# Side chains at the interface of a MarR minibinder

The target is a bacterial transcriptional regulator of the MarR family. The site is largely helical, with nonpolar side chains alongside charged and polar ones, and the binder is a 67-residue miniprotein.

Target sequence: MDIDYDTGYFVTRTARAFMRVAEAQLRPLGLGVAHIPVLVCLAEEGALTQTEIAQRTHVEQPTAAALLQRMDRAGLIERSPDPRDRRATRIRLSARAEKLLPRALELLGQSNDEATAGLSSKEIETLHGLLRRALANLAAMTDEQS

Starting binder sequence: SRERLIRFVARLFAGKTKEQVRRAVSNLRIVVAMFGGGDSPNSPAAPLEDMSPEELDEVVDEVVRRQ

All structures and binding effects here are computed, not measured. Each mutant is built on the current lead, the best design so far, and compared with it. Target residues are labelled as such; all others belong to the binder.

## The first two helices and the loops that follow them

The first mutant combines Phe8 to Lys with Asn27 to Trp, and the computed outcome is negative for binding. In the starting design, Phe8 in helix 1 rests on target Val40, Ala43 and Glu44, while Asn27 in helix 2 hydrogen bonds to the backbone of target Leu105. The mutant cannot be placed reliably on the target, so contacts cannot show whether the lost ring or the added bulk is responsible.

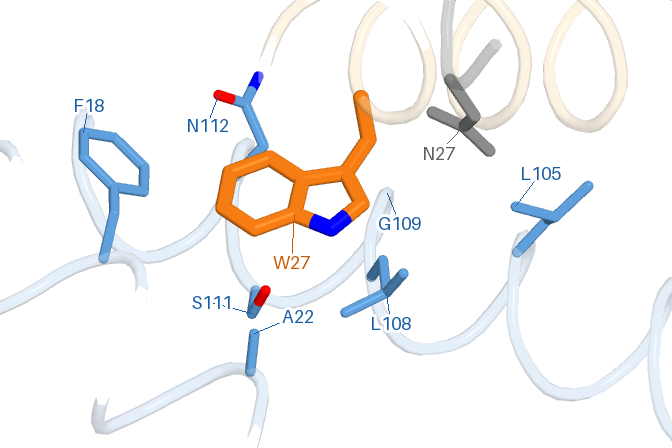
Asn27 to Trp near target Leu105, Leu108 and Gly109, with the old side chain gray, the new one orange and target residues blue. These views use one predicted model apiece and draw its polar contacts as dashes; the description keeps to bonds found in a majority of the models.

Ser40 to Asp with Glu55 to Gln makes predicted binding essentially no different. Loop residue Ser40 lies against target His58, whereas aspartate forms a salt bridge with target Arg56 but also approaches the negative charge of target Glu44. Attraction and repulsion may cancel. Position 55, in helix 4, has no lasting contact in either form, and neither substitution is kept.

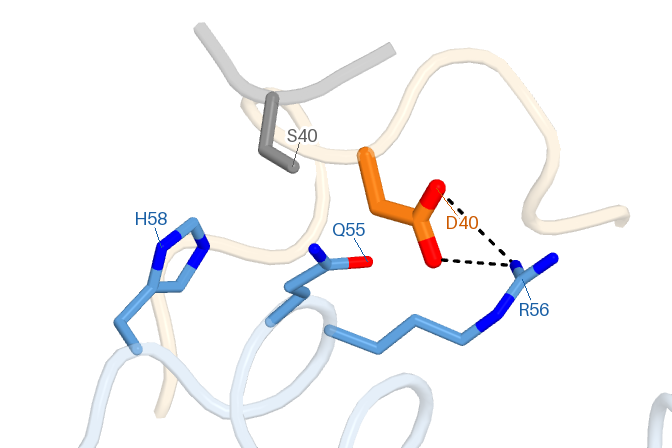
Ser40 to Asp beside target Gln55, Arg56 and His58.

Binding after Lys16 to Met and Ile30 to Met is predicted to be stronger. In the loop after helix 1, Lys16 has no stable partner, but Met16 reaches target Pro102. In helix 2, Met30 gives up the contacts isoleucine makes with target Phe18 and Asn112. Elsewhere, the Ala45 backbone gains a hydrogen bond to target Glu44. Nonpolar packing on the proline is a plausible source of the gain, though neither substitution is tested alone. Both enter the current lead.

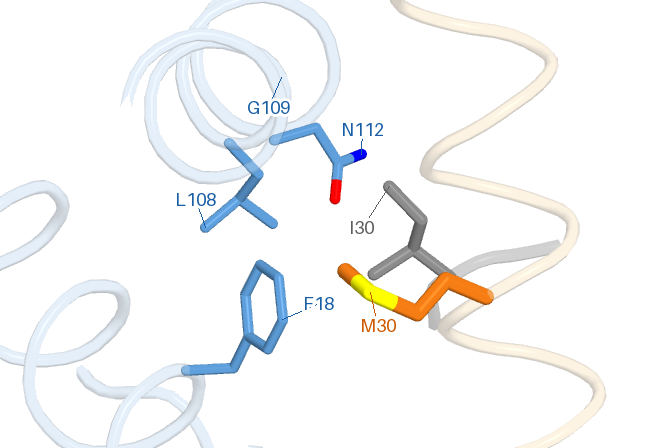
Ile30 to Met with target Phe18, Leu108 and Asn112.

The next mutant carries Arg23 to Gln and Val31 to Trp, both in helix 2, and is predicted to bind far more weakly than the current lead. Arg23 normally forms a salt bridge with target Asp113, and Val31 sits against target Ile36. No dependable bound structure emerges for the mutant. Tryptophan may be too large for the valine's space, but its effect cannot be separated from the loss of charge.

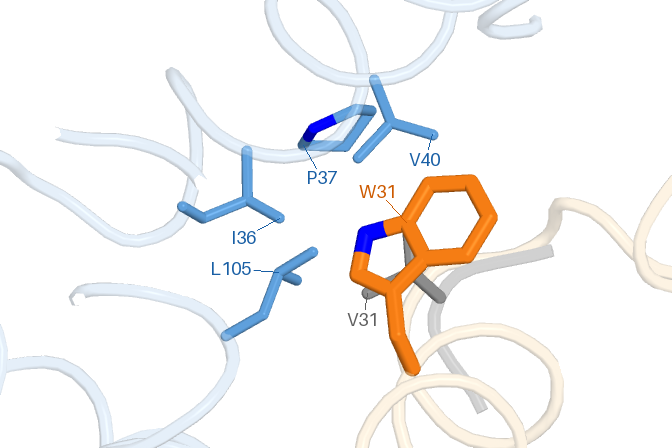
Val31 to Trp among target Ile36, Pro37, Val40 and Leu105.

Once Phe13 to Glu is made, the binder is expected to grip the target more loosely than the current lead does. This helix 1 ring covers target Pro102 and Leu105, while glutamate only grazes the proline. Leu28 also loses target Leu105, and Ser43 and Ala45 lose their hydrogen bonds to target Glu44. A carboxylate, which is costly to pull out of water, probably suits this nonpolar patch poorly. Phe13 stays.

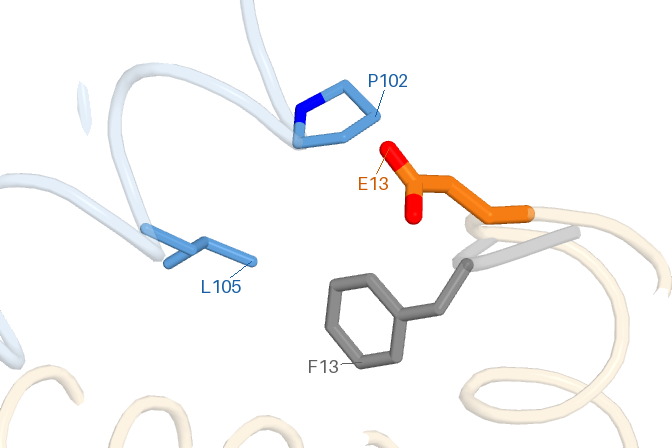
Phe13 to Glu against target Pro102 and Leu105.

## The end of helix 2 and the stretch into helix 3

For Gly37 to Leu, the computed outcome is strongly positive for binding. Glycine in this loop only brushes target His58, but leucine settles against target Pro37, Val40, Cys41 and Thr57. The Gly36 backbone and Asp39 gain hydrogen bonds to target His58, although Arg23 loses its salt bridge to target Asp113. The likely explanation is that leucine buries a mostly nonpolar surface that glycine leaves uncovered, and may steady the loop as well. This mutant becomes the current lead.

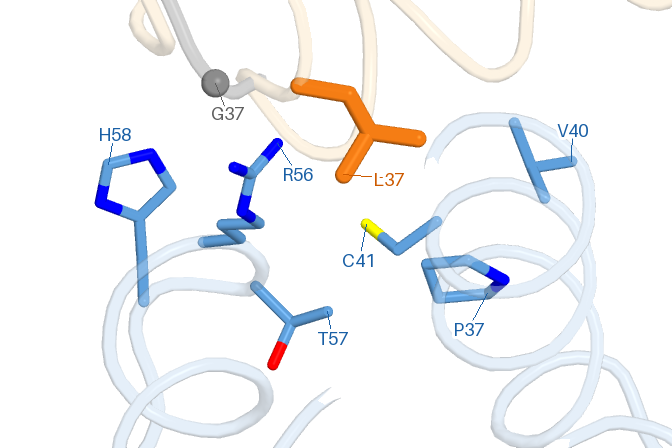
Gly37 to Leu with target Pro37, Val40, Cys41 and Thr57.

Phe35 to Val with Asn42 to Tyr makes predicted binding much weaker. Phe35 in helix 2 lies on target Pro37, and valine touches both that residue and target Ile36. In the loop, Tyr42 trades a faint contact with target Glu45 for packing on target Arg56. However, Ala24 loses target Leu105, Leu28 loses target Val40, and Gly36 loses its hydrogen bond. The new local contacts seem to come at the expense of the wider fit, and the pair is dropped.

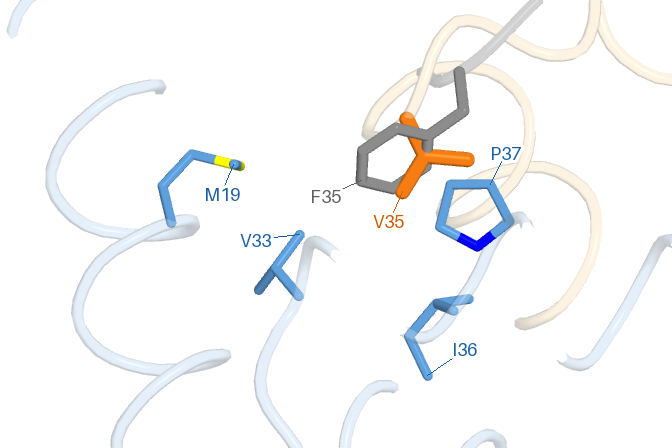
Phe35 to Val near target Met19, Val33, Ile36 and Pro37.

Modelled binding after Ser43 to Glu and Ala45 to Arg is far weaker. Loop residue Ser43 and the backbone of Ala45, in helix 3, both hydrogen bond to target Glu44. Glu43 has no steady partner, while Arg45 forms a salt bridge with that glutamate but sits near the positive target Arg56. Met16, Gln20 and Ala24 also lose their packing. The salt bridge apparently cannot make up for these losses, though either substitution could be at fault.

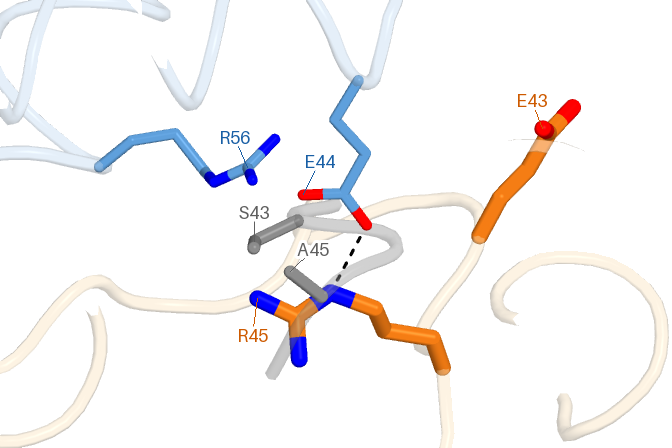
Ser43 to Glu and Ala45 to Arg near target Glu44 and Arg56, with the old binder laid onto the new pose.

A mutant with Met34 to Leu and Asn42 to Asp is predicted to bind about as strongly as the current lead. Leucine in helix 2 preserves methionine's contact with target Met19, as might be expected of a similarly sized nonpolar side chain. Asn42 skims target Glu45, and Asp42 adds only a light touch on target Arg56. The current lead is unchanged.

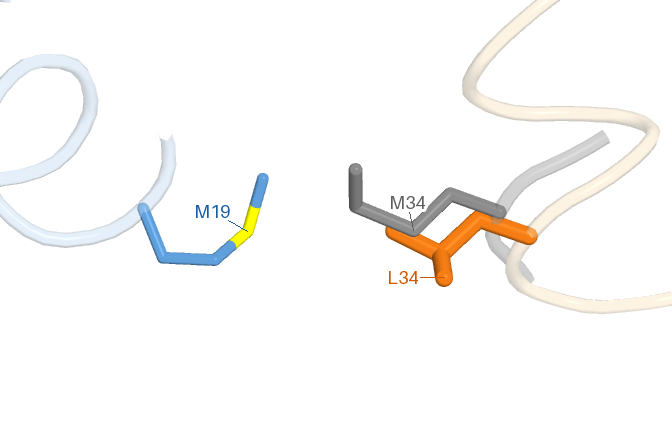
Met34 to Leu beside target Met19.

## The aromatic positions of helices 1 and 2

Once Phe8 to Ala is made, the binder is expected to hold the target far more loosely. The ring presses on target Ala43 and Glu44, which alanine's methyl group scarcely reaches. Met16, Gln20 and Ala24 lose their packing too, while Arg4 and Arg23 gain salt bridges to target Glu45 and Asp113, respectively. This single substitution suggests that the ring helps seat the binder well beyond its own patch.

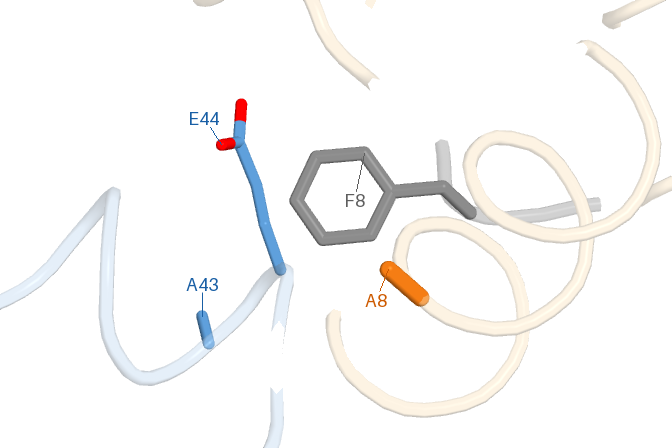
Phe8 to Ala with target Ala43 and Glu44.

Computed against the current lead, Phe8 to Arg with Asn42 to Gln is strongly negative for binding. Arginine keeps the ring's contact with target Glu44 but not with target Ala43, whose backbone also loses its hydrogen bond from Arg11. Gln42 gives up the faint touch on target Glu45. Together with the alanine mutant, this suggests that length and positive charge do not replace a ring at position 8, even beside acidic residues. Phe8 is retained.

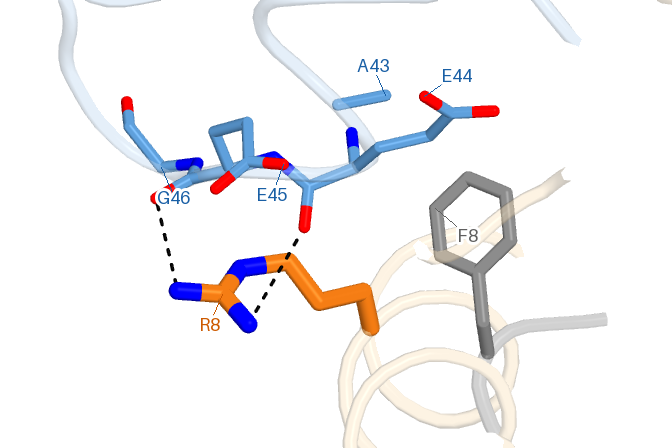
Phe8 to Arg near target Ala43, Glu44 and Glu45.

Phe35 to Tyr with Ala45 to Lys makes predicted binding much weaker. Tyrosine keeps the contact with target Pro37 and adds target Val33 and Ile36. Lys45 hardly meets target Glu44, losing the backbone hydrogen bond, and Ser40 loses a hydrogen bond to target Arg56. The cost could come from a hydroxyl among nonpolar groups, from disturbed polar contacts, or from both. Neither substitution is kept.

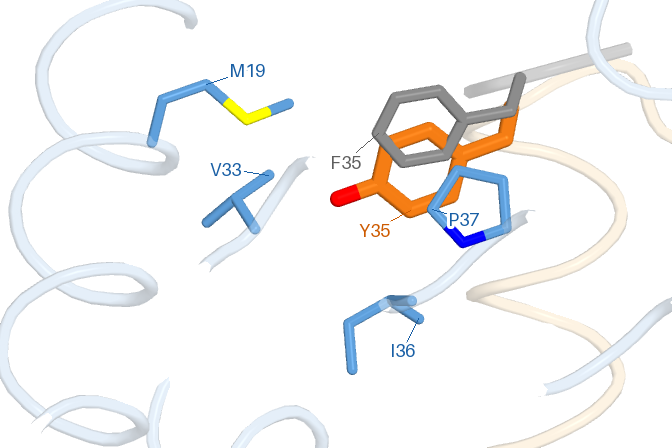
Phe35 to Tyr among target Met19, Val33, Ile36 and Pro37.

## The face of helix 2 and the interface rim

Binding after Ala24 to Trp is predicted to be far weaker. Alanine in helix 2 fits against target Leu105 and Glu106, and tryptophan extends that contact to target Pro102. Meanwhile Leu12, Met16 and Gln20 come away from target Leu101, Pro102 and Glu106, respectively. The large ring probably acts as a wedge between surfaces that already meet, and the current lead keeps its alanine.

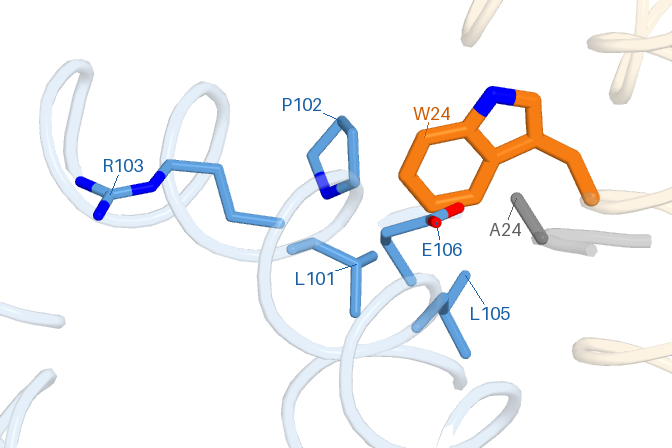
Ala24 to Trp with target Leu101, Pro102, Leu105 and Glu106.

With Asn27 to Gly and Ser52 to Thr, the binder is predicted to bind more strongly than the current lead. Asn27 packs against target Leu105 and Leu108 and hydrogen bonds to the former's backbone, whereas glycine only lightly touches these and target Gly109. Nearby, Arg23 gains contact with target Gln110 and Ser26 hydrogen bonds to target Asn112. Removing a side chain may let the helices settle together. Loop position 52 has no steady contact before or after, but a contribution from it cannot be excluded. Both substitutions are carried forward.

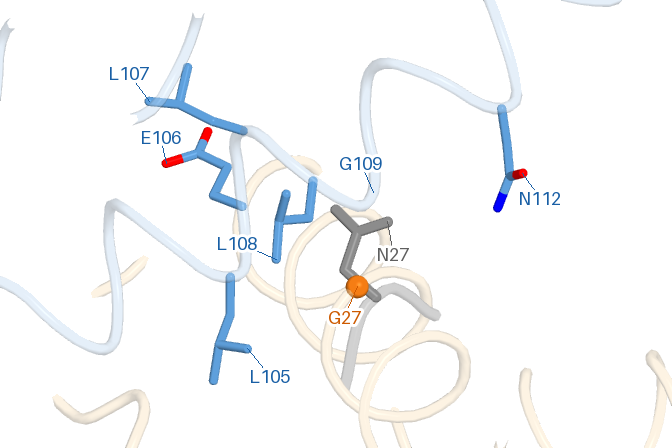
Asn27 to Gly near target Leu105, Leu108, Gly109 and Asn112.

Once Ala24 to Arg and Gly27 to Leu are made, the modelled grip is far looser than that of the current lead. Arg24 forms a salt bridge with target Glu106 but lacks alanine's contact with target Leu105. Leu27 presses on target Gly109, which glycine only brushes. Met16 and Gln20 lose their packing, as they do with tryptophan at position 24. Bulk on this face again seems to displace neighbours, although the two substitutions are not separated.

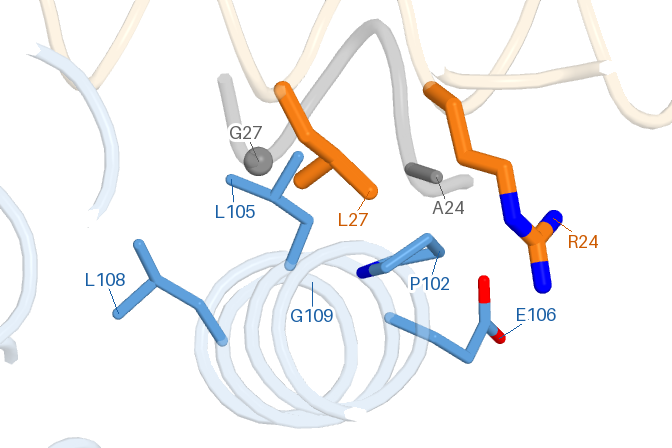
Ala24 to Arg and Gly27 to Leu against target Leu105, Glu106 and Gly109.

For Asn42 to Asp alone, the computed outcome is roughly flat for binding. Asparagine has no persistent contact in the current lead, and aspartate merely grazes target Glu45. This loop position probably lies too far out on the rim for the charge to matter much, and Asn42 stays.

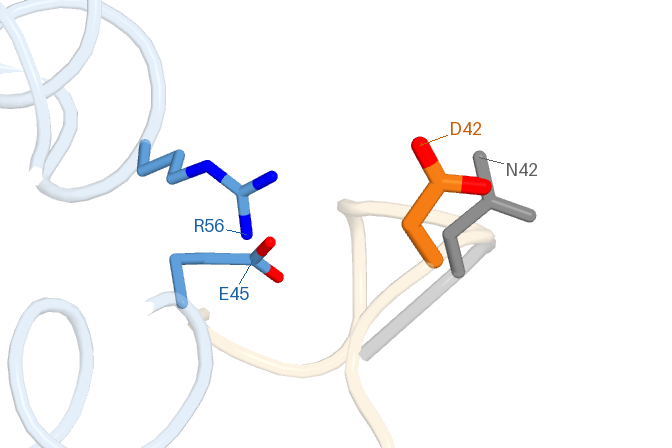
Asn42 to Asp near target Glu45 and Arg56.

## The interface as a whole

The best design carries Lys16 to Met, Asn27 to Gly, Ile30 to Met, Gly37 to Leu and Ser52 to Thr. It is predicted to bind far more strongly than the starting design, with a confidently modelled interface.

Its sequence: SRERLIRFVARLFAGMTKEQVRRAVSGLRMVVAMFGLGDSPNSPAAPLEDMTPEELDEVVDEVVRRQ

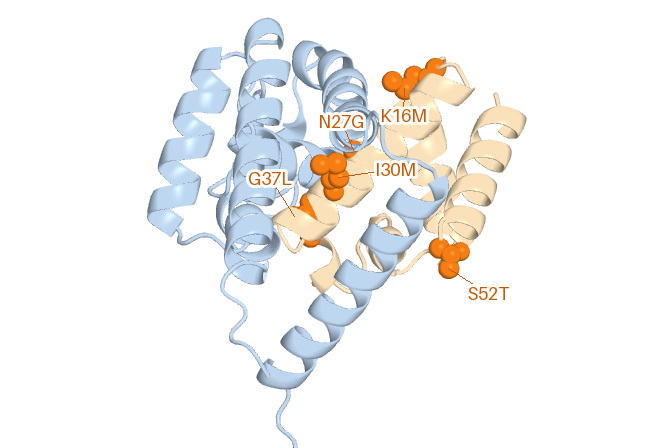
The whole final complex, with the target pale blue, the binder pale orange and side chains that differ from the start as orange spheres.

The predictions favor nonpolar anchors: leucine at position 37 against target Pro37, Val40, Cys41 and Thr57, phenylalanine at 8 on target Ala43 and Glu44, and phenylalanine at 13 on target Pro102 and Leu105. Single substitutions support each of these. Paired substitutions give less direct support for Met16, Val31 and Phe35, and suggest that either methionine or leucine serves at 34.

Where helix 2 crosses target Leu105 to Gly109, the predictions favor small residues, with alanine at 24 and probably glycine at 27. Around target Glu44, they favor keeping the hydrogen bonds from Ser43 and the Ala45 backbone, while position 42 accepts asparagine or aspartate.

They disfavor shrinking or charging the aromatic anchors, crowding the close face of helix 2, and placing long charged side chains at 43 and 45. A new salt bridge or a broader local contact is not enough to improve predicted binding when the surrounding packing is lost.